A methionine ringed by glutamates marked the site studied on the acyl carrier protein AcpXL from Neorickettsia. The binder was an antibody Fv.

Target sequence: MGATQEKLRKIVLEHTVKVSVMGALNLSDEKYDEIKLETDLSSELGIDSLDAAEIIMRVEEDHDLEEIPEDYARKANTVKHIYDYLLEHCTKPLDKLVDFTKKDVLFNKFLASVAVSFNCELANLEAVSSMSDLVSVLISASAK

Starting binder: VH: QVQLVQSGGGLVKPGGSLRLSCAASGFTFSKSRMSWIRQAPGKGLEWVSDINSDGSTTEYADFVKGRLTISRDNVKNSMYLHMNSLRVEDTAVYYCARNGIFDEVWGQGTLVTVSA VL: EIVMTQSPGTLSLSPGETATLSCRASQMIRKALLAWYQQRRGQAPRLLIYGARFRATDTPDRFRGSGSGTDFILTISRLEPEDFAVYYCQYYSSSTKTFGQGTKLEIK

A model of the two together, with the target as the first chain:
């Protein structure tokens, strides 16, 4: 995996973990920017044990994971703890993690995150139709 | 110390009324979903009612509809079950319970006996 | 309305043995909404397992939950004297909660 793809993988997984948490908690799309890797699930999102189980199971489903070990899940107090698990264990291809046919609010948030991270203009990303197209655009932008 | 302390039970005739109380301490009551569960003598557990953290949403089992009312006072850290038109089959130990992250807690139970 | 049916009604075993308790939902449920409770004689119930497989605080590691869809299992390995109690499964939703009728685990 090249340097651009590795950087993009981190952004994709940061995006997908936020989407999984929001889905489990039925949060509206406007909450996306309020959720950070540092976000404490209990003190900031007010989750109970049922919510915690739903988050873990939603993350497993969305990322095609085997069951997350109980000892890890019990210690996962922040979004970052779940994200770090995904970095280590998620093998789902990037093109399966982001659906380029759905140009909804959350997809646009993803593209904005990519644009900020690669220091490029969002307008240059809005026409891409696949993960491979996105990688190609980002490689070209980095060469300049 | 996380704790739920119950009061208000007793013996009542059919058609009578009681108010059960559940006082919370040791946790943030105003952020907790609360439940009433009952258990008739020698029988299993039966869910009665739920109330969300601010009291805006309440739910009831079908057998209870119209006779029991759940409420909470987040200033006093207390939850209540207002019981009206009681029947002999309402005889049970009534438990209050909190749903919480990693810690669920139950009160000690309050016996309600409905008999002629 | 979802009905939770537990089997067996009574299970007679000796300390050191392994107990297997079953809970069946009348229709498919999300396993996140499945819990197990223990009630010892004369005591309030306590949460053992939530989300079908996660141990609650202070639940010993000999307790294991599993299952999905309509069929859920509580396994208790290396039974201790304090494990002889009644066990309930519970389905939890935003609008209703339903307990199974219970399985009594008694000493042989």
């Amino acid at each position: 995996m090249g340097a651009t793809q590795e950087k993009l993988r981190k952004i994709v997984l940061e995006h997908t973990v936020k989407v999984s948490v929001m889905g489990a908690l039925n949060l509206s799309d406007e909450k996306y920017d309020e959720i950070k890797l540092e976000t404490d699930l209990s003190s900031e999102l007010g989750i109970d044990s049922l919510d915690a189980a739903e988050i873990i199971m939603r993350v497993e489903e969305d990322h095609d994971l085997e069951e997350i070990p109980e000892d890890y899940a019990r210690k996962a107090n922040t979004v970052k703890h779940i994200y770090d698990y995904l970095l280590e264990h998620c093998t789902k291809p990037l093109d399966k993690l982001v659906d380029f046919t759905k140009k909804d609010v959350l997809f646009n948030k993803f593209l904005a995150s990519v644009a900020v991270s690669f220091n490029c203009e969002l307008a240059n990303l809005e026409a891409v139709s696949s993960m491979s197209d996105l990688v190609s655009v980002l490689i070209s932008a980095s060469a300049k | 110390q996380v704790q739920l302390v119950q009061s208000g039970g007793g013996l009542v005739k059919p058609g009578g009324s009681l108010r059960l109380s559940c006082a919370a301490s040791g946790f943030t009551f105003s952020k907790s979903r609360m439940s009433w569960i009952r258990q008739a003598p020698g029988k299993g557990l039966e869910w009665v009612s739920d109330i969300n953290s601010d009291g805006s949403t309440t739910e009831y089992a079908d057998f209870v509809k119209g006779r029991l009312t759940i409420s909470r006072d987040n200033v006093k850290n207390s939850m209540y079950l207002h019981m009206n038109s009681l029947r002999v089959e309402d005889t049970a130990v009534y438990y209050c319970a909190r749903n919480g992250i990693f810690d669920e807690v139950w009160g000690q139970g309050t016996l309600v006996t409905v008999s002629a | 309305e979802i009905v939770m049916t537990q089997s067996p009604g009574t299970l007679s075993l000796s300390p050191g043995e392994t107990a297997t308790l079953s809970c069946r939902a009348s229709q498919m449920i999300r396993k996140a909404l499945l819990a197990w409770y223990q009630q010892r004689r004369g005591q309030a119930p306590r949460l053992l397992i939530y989300g079908a497989r996660f141990r609650a605080t202070d639940t010993p590691d000999r307790f294991r939950g599993s299952g999905s869809g309509t069929d859920f299992i509580l396994t208790i390995s290396r039974l201790e004297p304090e494990d002889f109690a009644v066990y309930y499964c519970q389905y939890y939703s935003s609008s209703t909660k339903t307990f199974g009728q219970g399985t009594k685990l008694e000493i042989k």

Every structure and every effect on binding described here was computed, and none was measured. Residues were numbered sequentially along each chain, not by an antibody convention. Binder residues are labelled heavy or light, and all others belong to the target.

In the starting model, basic residues of the light chain faced an acidic surface: light R30 paired with E54, light K31 with E67, light R53 with E60 and E67, and light R55 with E70. Light F54 lay against A53, I56 and A73, while heavy G100 and I101 met the stretch from S42 to S49. This design served as the first lead.

## Mutant 1: light G51A, F54S and R55Y

With light G51A, F54S and R55Y introduced, the predicted affinity fell sharply, and the changes were discarded. Light G51 had grazed A53 and M57, light F54 had covered a nonpolar patch, and light R55 had formed a salt bridge with E70. The mutant could not be placed reliably on the target. Loss of the aromatic ring at light position 54 or of the neighbouring charge may have contributed, but the three effects could not be separated.

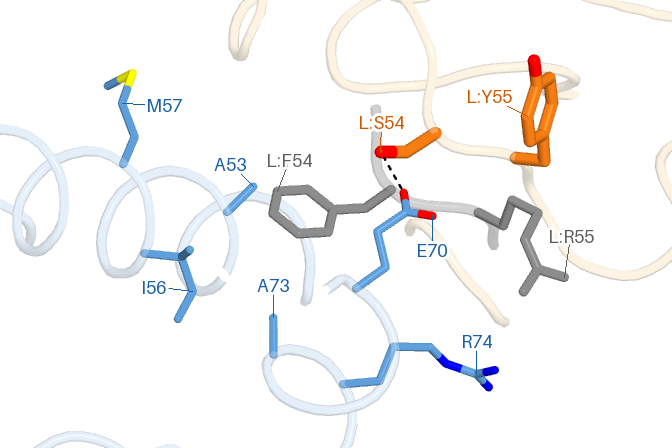
Light F54S and R55Y are shown near A53, I56, E70 and A73, with old side chains in gray, new ones in orange and target residues in blue. The close-ups each come from a single predicted structure, whose polar contacts are dashed; the text goes by what most predictions agree on, which may be fewer bonds.

## Mutant 2: light R55D

With light R55D, the computed affinity fell below that of the current lead. This CDR-L2 arginine had paired with E70 and made backbone hydrogen bonds to E70 and R74. No dependable binding geometry emerged for the mutant, but aspartate would remove the salt bridge and might repel E70. Arginine was retained.

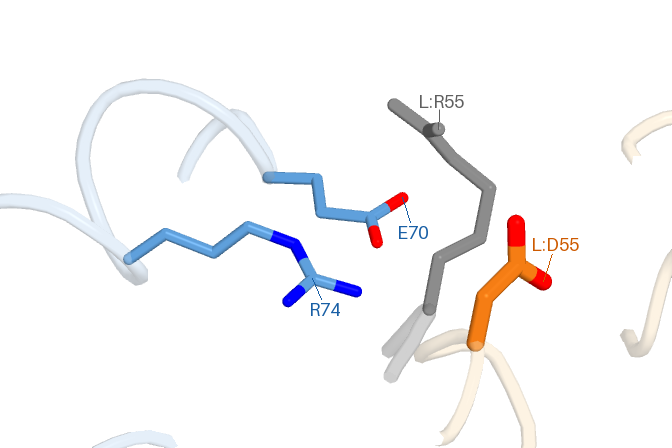
Light R55D is shown with E70 and R74.

## Mutant 3: heavy R33S, light R53H and light R55Q

Binding, given heavy R33S, light R53H and light R55Q, was predicted to drop steeply. Heavy R33 had only brushed D48, whereas light R53 and R55 had engaged E60, E67 and E70. The new contacts were uncertain. Removing so much positive charge opposite an acidic surface offered a plausible explanation, although no single change could be blamed. None was kept.

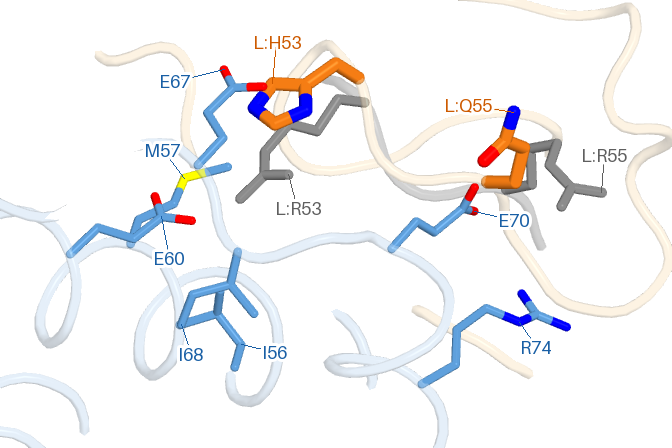
Light R53H and R55Q are laid onto the earlier design's pose beside E60, E67, I68, E70 and R74.

## Mutant 4: light K31F

The sequence containing light K31F was predicted to bind about as tightly as the current lead, which stayed in place. In CDR-L1, the lysine had rested against M57 and formed a salt bridge with E67. Phenylalanine kept only the methionine contact. Either the salt bridge contributed little, or the ring's fit against M57 made up for it.

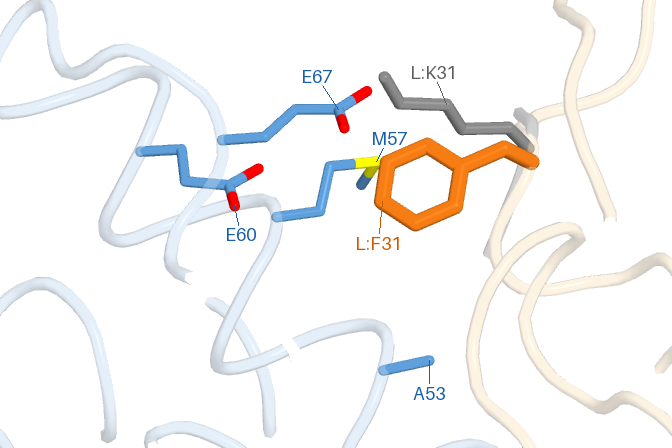
Light K31F is shown with A53, M57, E60 and E67.

## Mutant 5: light R53F

With light R53F introduced, the modelled affinity fell a long way, and the change was rejected. The arginine had reached from CDR-L2 to both E60 and E67 and had hydrogen-bonded to the backbone of I68. The mutant's position on the target was unresolved. Phenylalanine offers bulk but neither a charge nor a side-chain hydrogen-bond donor, which suggested that the polar contacts were what mattered here.

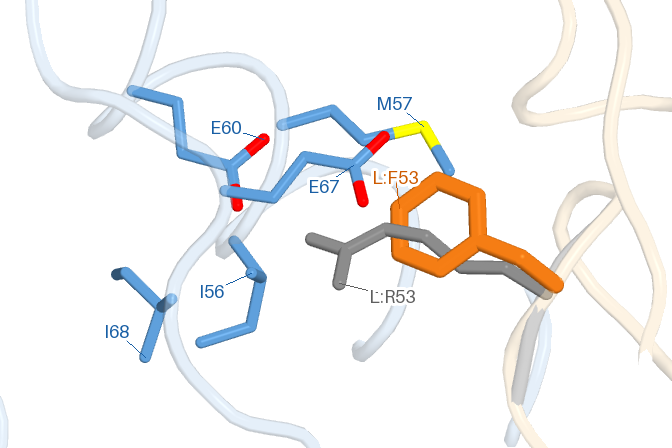
Light R53F is laid onto the earlier design's pose near I56, M57, E60, E67 and I68.

## Mutant 6: light R55N

With light R55N, the predicted affinity declined, and the current lead was kept. No trustworthy model of the new contacts was obtained, but the short, neutral asparagine could not have reproduced the salt bridge to E70. Because both asparagine and aspartate were unfavourable, loss of the arginine's charge and reach explained the results better than repulsion alone.

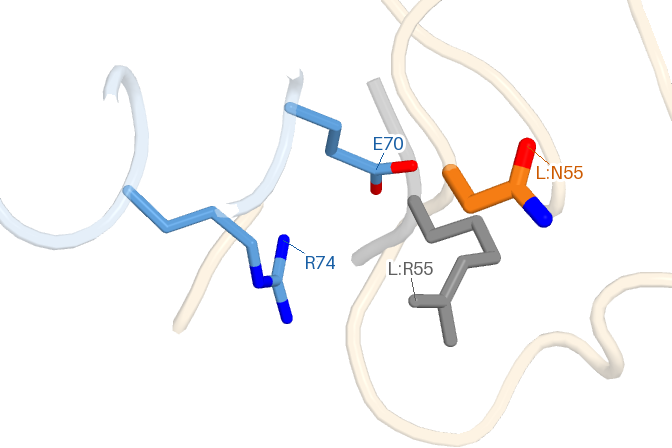
Light R55N is shown beside E70 and R74.

## Mutant 7: heavy I101K, light R30Q and light R55N

Binding, given heavy I101K, light R30Q and light R55N, was computed to drop. Heavy I101 had nestled against S42, I47 and D48, and the two light-chain arginines had paired with E54 and E70. The mutant had no well-defined placement. Light R55N had already been unfavourable alone, so the result said little about the other two changes. All three were set aside.

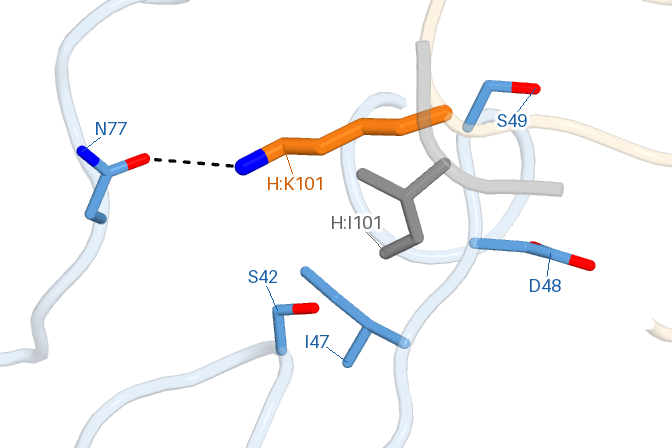
Heavy I101K is shown with S42, I47, D48, S49 and N77.

## Mutant 8: light K97R

The sequence containing light K97R was predicted to bind more tightly and became the current lead. Neither lysine nor arginine at this CDR-L3 position made a persistent contact with the target. Elsewhere, heavy F102 came against A52, and light R55 gained a salt bridge with D71. The effect was presumably indirect, and the contacts did not reveal how it arose.

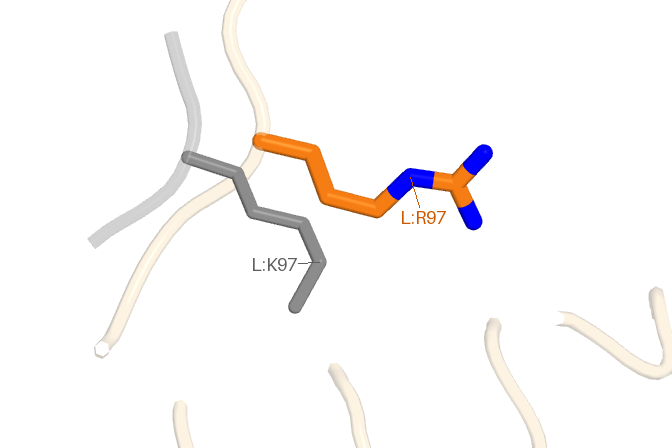
Light K97R is shown with no target residue close enough to be drawn.

## Mutant 9: heavy N99H

With heavy N99H introduced, the computed affinity rose markedly, and the change was carried forward with light K97R. The asparagine in CDR-H3 had made no lasting target contact, whereas histidine lay against D48. Along the same loop, heavy I101 gained a main-chain hydrogen bond with the backbone of S49, and heavy F102 exchanged its contact with A52 for contacts with R74 and K75. The imidazole ring, a larger polar partner for the aspartate, may have helped seat the whole loop.

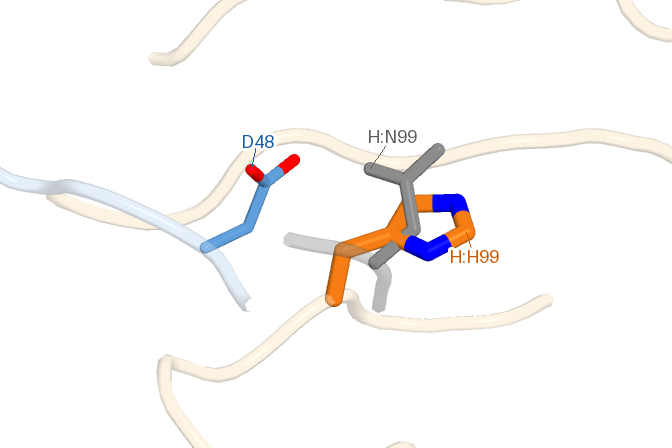
Heavy N99H is shown beside D48, with the old binder laid onto the new pose.

## Mutant 10: light G51W

With light G51W, the predicted affinity fell far below that of the current lead. Glycine had made only glancing contact with A53 and M57. Tryptophan pressed against A52, A53, A73 and R74 and hydrogen-bonded to the backbone of S49, but the binder shifted. Although light Y50 gained a hydrogen bond to R74, heavy I101 lost its bond to S49, heavy F102 left K75, and light K31 left M57. The indole apparently made room for itself at the expense of a better overall fit, and glycine was retained.

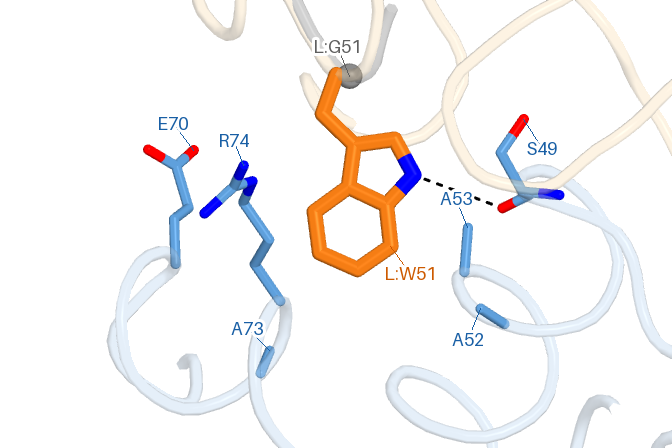
Light G51W is shown among S49, A52, A53, A73 and R74, with the old binder laid onto the new pose.

## Mutant 11: heavy F102N

Binding, given heavy F102N, was predicted to weaken, and the current lead stood. The CDR-H3 phenylalanine had lain against R74, K75 and N77, whereas asparagine only skimmed R74 and N77. Heavy I101 gained contact with A52 but lost its backbone bond to S49, and light R55 parted from D71. In this background, the ring probably supplied contact surface and helped hold the loop in position.

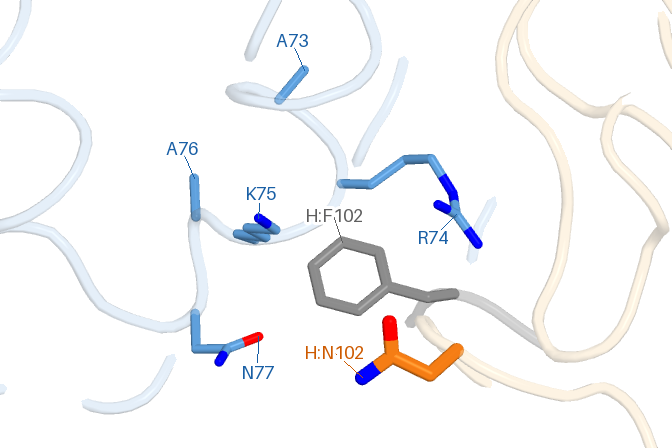
Heavy F102N is shown with the target segment from A73 to N77.

## Mutant 12: heavy I101F

The sequence containing heavy I101F was predicted to bind much more loosely and was not adopted. Isoleucine had fitted against L41, S42 and I47, with its backbone bonded to that of S49. Phenylalanine gave up these contacts and met A52 instead. Contacts were also lost between heavy F102 and K75, light F54 and A53, and light R55 and D71. The larger side chain seemed not to fit the loop as it then stood.

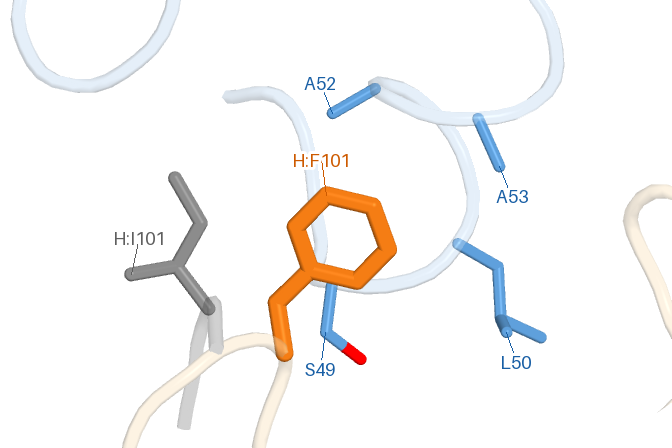
Heavy I101F is shown near S49, L50, A52 and A53, with the old binder laid onto the new pose.

## Mutant 13: light A32W, G51S and A56G

With light A32W, G51S and A56G introduced, the modelled affinity fell steeply, and the current lead was unchanged. Light A32 had sat against A53, E54 and M57, light G51 had lain at the edge of the same patch, and light A56 had made a backbone hydrogen bond to R74. The mutant's arrangement could not be established. Crowding of the target helix by tryptophan was one possible cause, but none of these changes was tested alone.

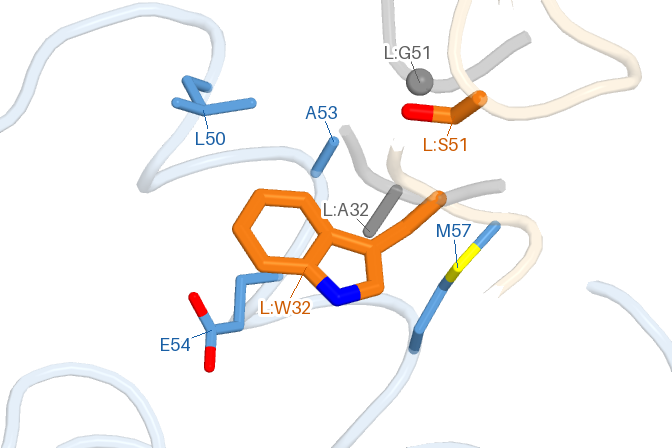
Light A32W and G51S are shown with L50, A53, E54 and M57.

## Mutant 14: heavy I101F, heavy F102N and light L33K

With heavy I101F, heavy F102N and light L33K, the predicted affinity rose, and all three changes entered the current lead. Heavy F101 now preserved the isoleucine's contacts with S42 and I47 and the backbone bond to S49, while also reaching A52 and N77. Heavy N102 only brushed R74. Light K33 traded the leucine's close contact with L50 for marginal contact with L50 and E54. Elsewhere, heavy K31 gained a hydrogen bond to the backbone of S43, and light R30 gained contact with M57 and a salt bridge with E61.

Each heavy-chain change had been unfavourable alone, so their effects depended on context. A smaller neighbour may have given heavy F101 room to settle, but a contribution from light L33K could not be excluded.

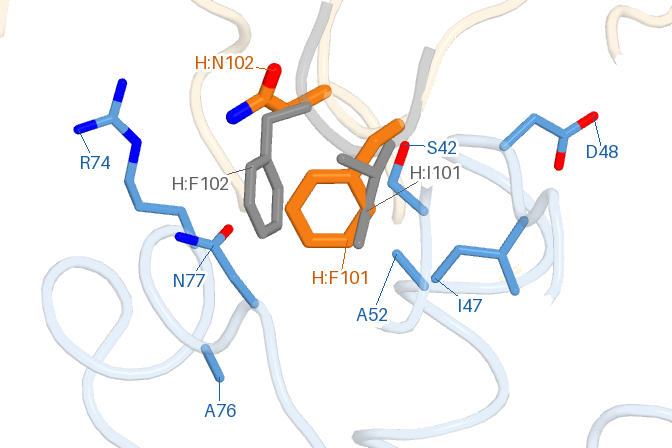
Heavy I101F and F102N are shown with S42, I47, A52, R74 and N77.

## Mutant 15: light K31A

Binding, given light K31A, was computed to stay about level, and the current lead kept its lysine. Alanine lost the salt bridge to E67 and scarcely reached M57. Together with light K31F, this suggested that neither contact contributed much, perhaps because light R53 also engaged E67.

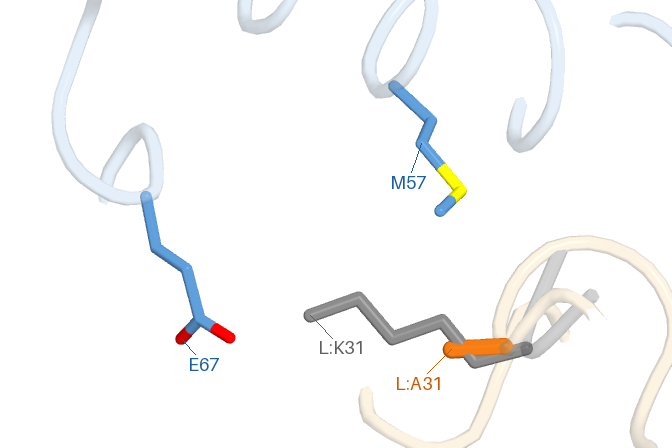
Light K31A is shown beside M57 and E67.

## Final design and preferences of the site

Mutant 14 was the best design overall and was predicted to bind far better than the starting antibody, with a confidently modelled interface. It carried heavy N99H, I101F and F102N together with light L33K and K97R.

Final binder: VH: QVQLVQSGGGLVKPGGSLRLSCAASGFTFSKSRMSWIRQAPGKGLEWVSDINSDGSTTEYADFVKGRLTISRDNVKNSMYLHMNSLRVEDTAVYYCARHGFNDEVWGQGTLVTVSA VL: EIVMTQSPGTLSLSPGETATLSCRASQMIRKAKLAWYQQRRGQAPRLLIYGARFRATDTPDRFRGSGSGTDFILTISRLEPEDFAVYYCQYYSSSTRTFGQGTKLEIK

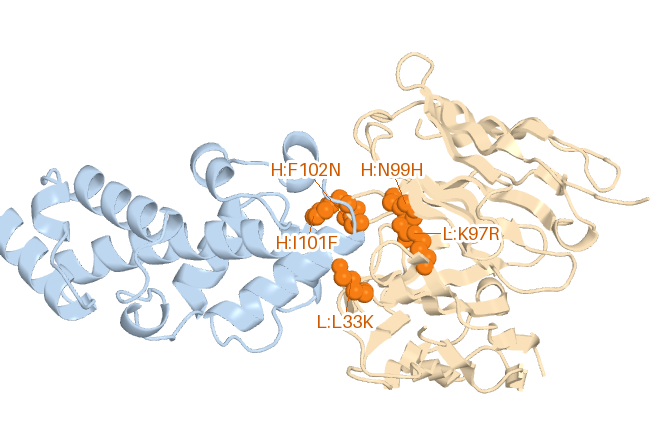
The whole final complex is shown with the target in pale blue, the binder in pale orange and the side chains that differ from the start as orange spheres.

On the light chain, the predictions favoured arginine at position 53, facing E60 and E67, and at position 55, facing E70. Between them, light F54 covered the nonpolar patch of A53, I56 and A73, although its contribution was never isolated. Small residues appeared to suit light positions 32 and 51, close to the target helix. Light position 31 tolerated both phenylalanine and alanine, and light position 97 preferred arginine to lysine without steadily touching the target.

On the heavy chain, the predictions favoured histidine at position 99 against D48, a CDR-H3 backbone hydrogen-bonded to S49, and a hydrophobic side chain at position 101 against S42 and I47. Phenylalanine was favoured there only alongside heavy N102 and light K33. The changes to avoid, by these predictions, were removing either CDR-L2 arginine, placing a bulky residue at light position 51, and making heavy I101F or F102N in isolation.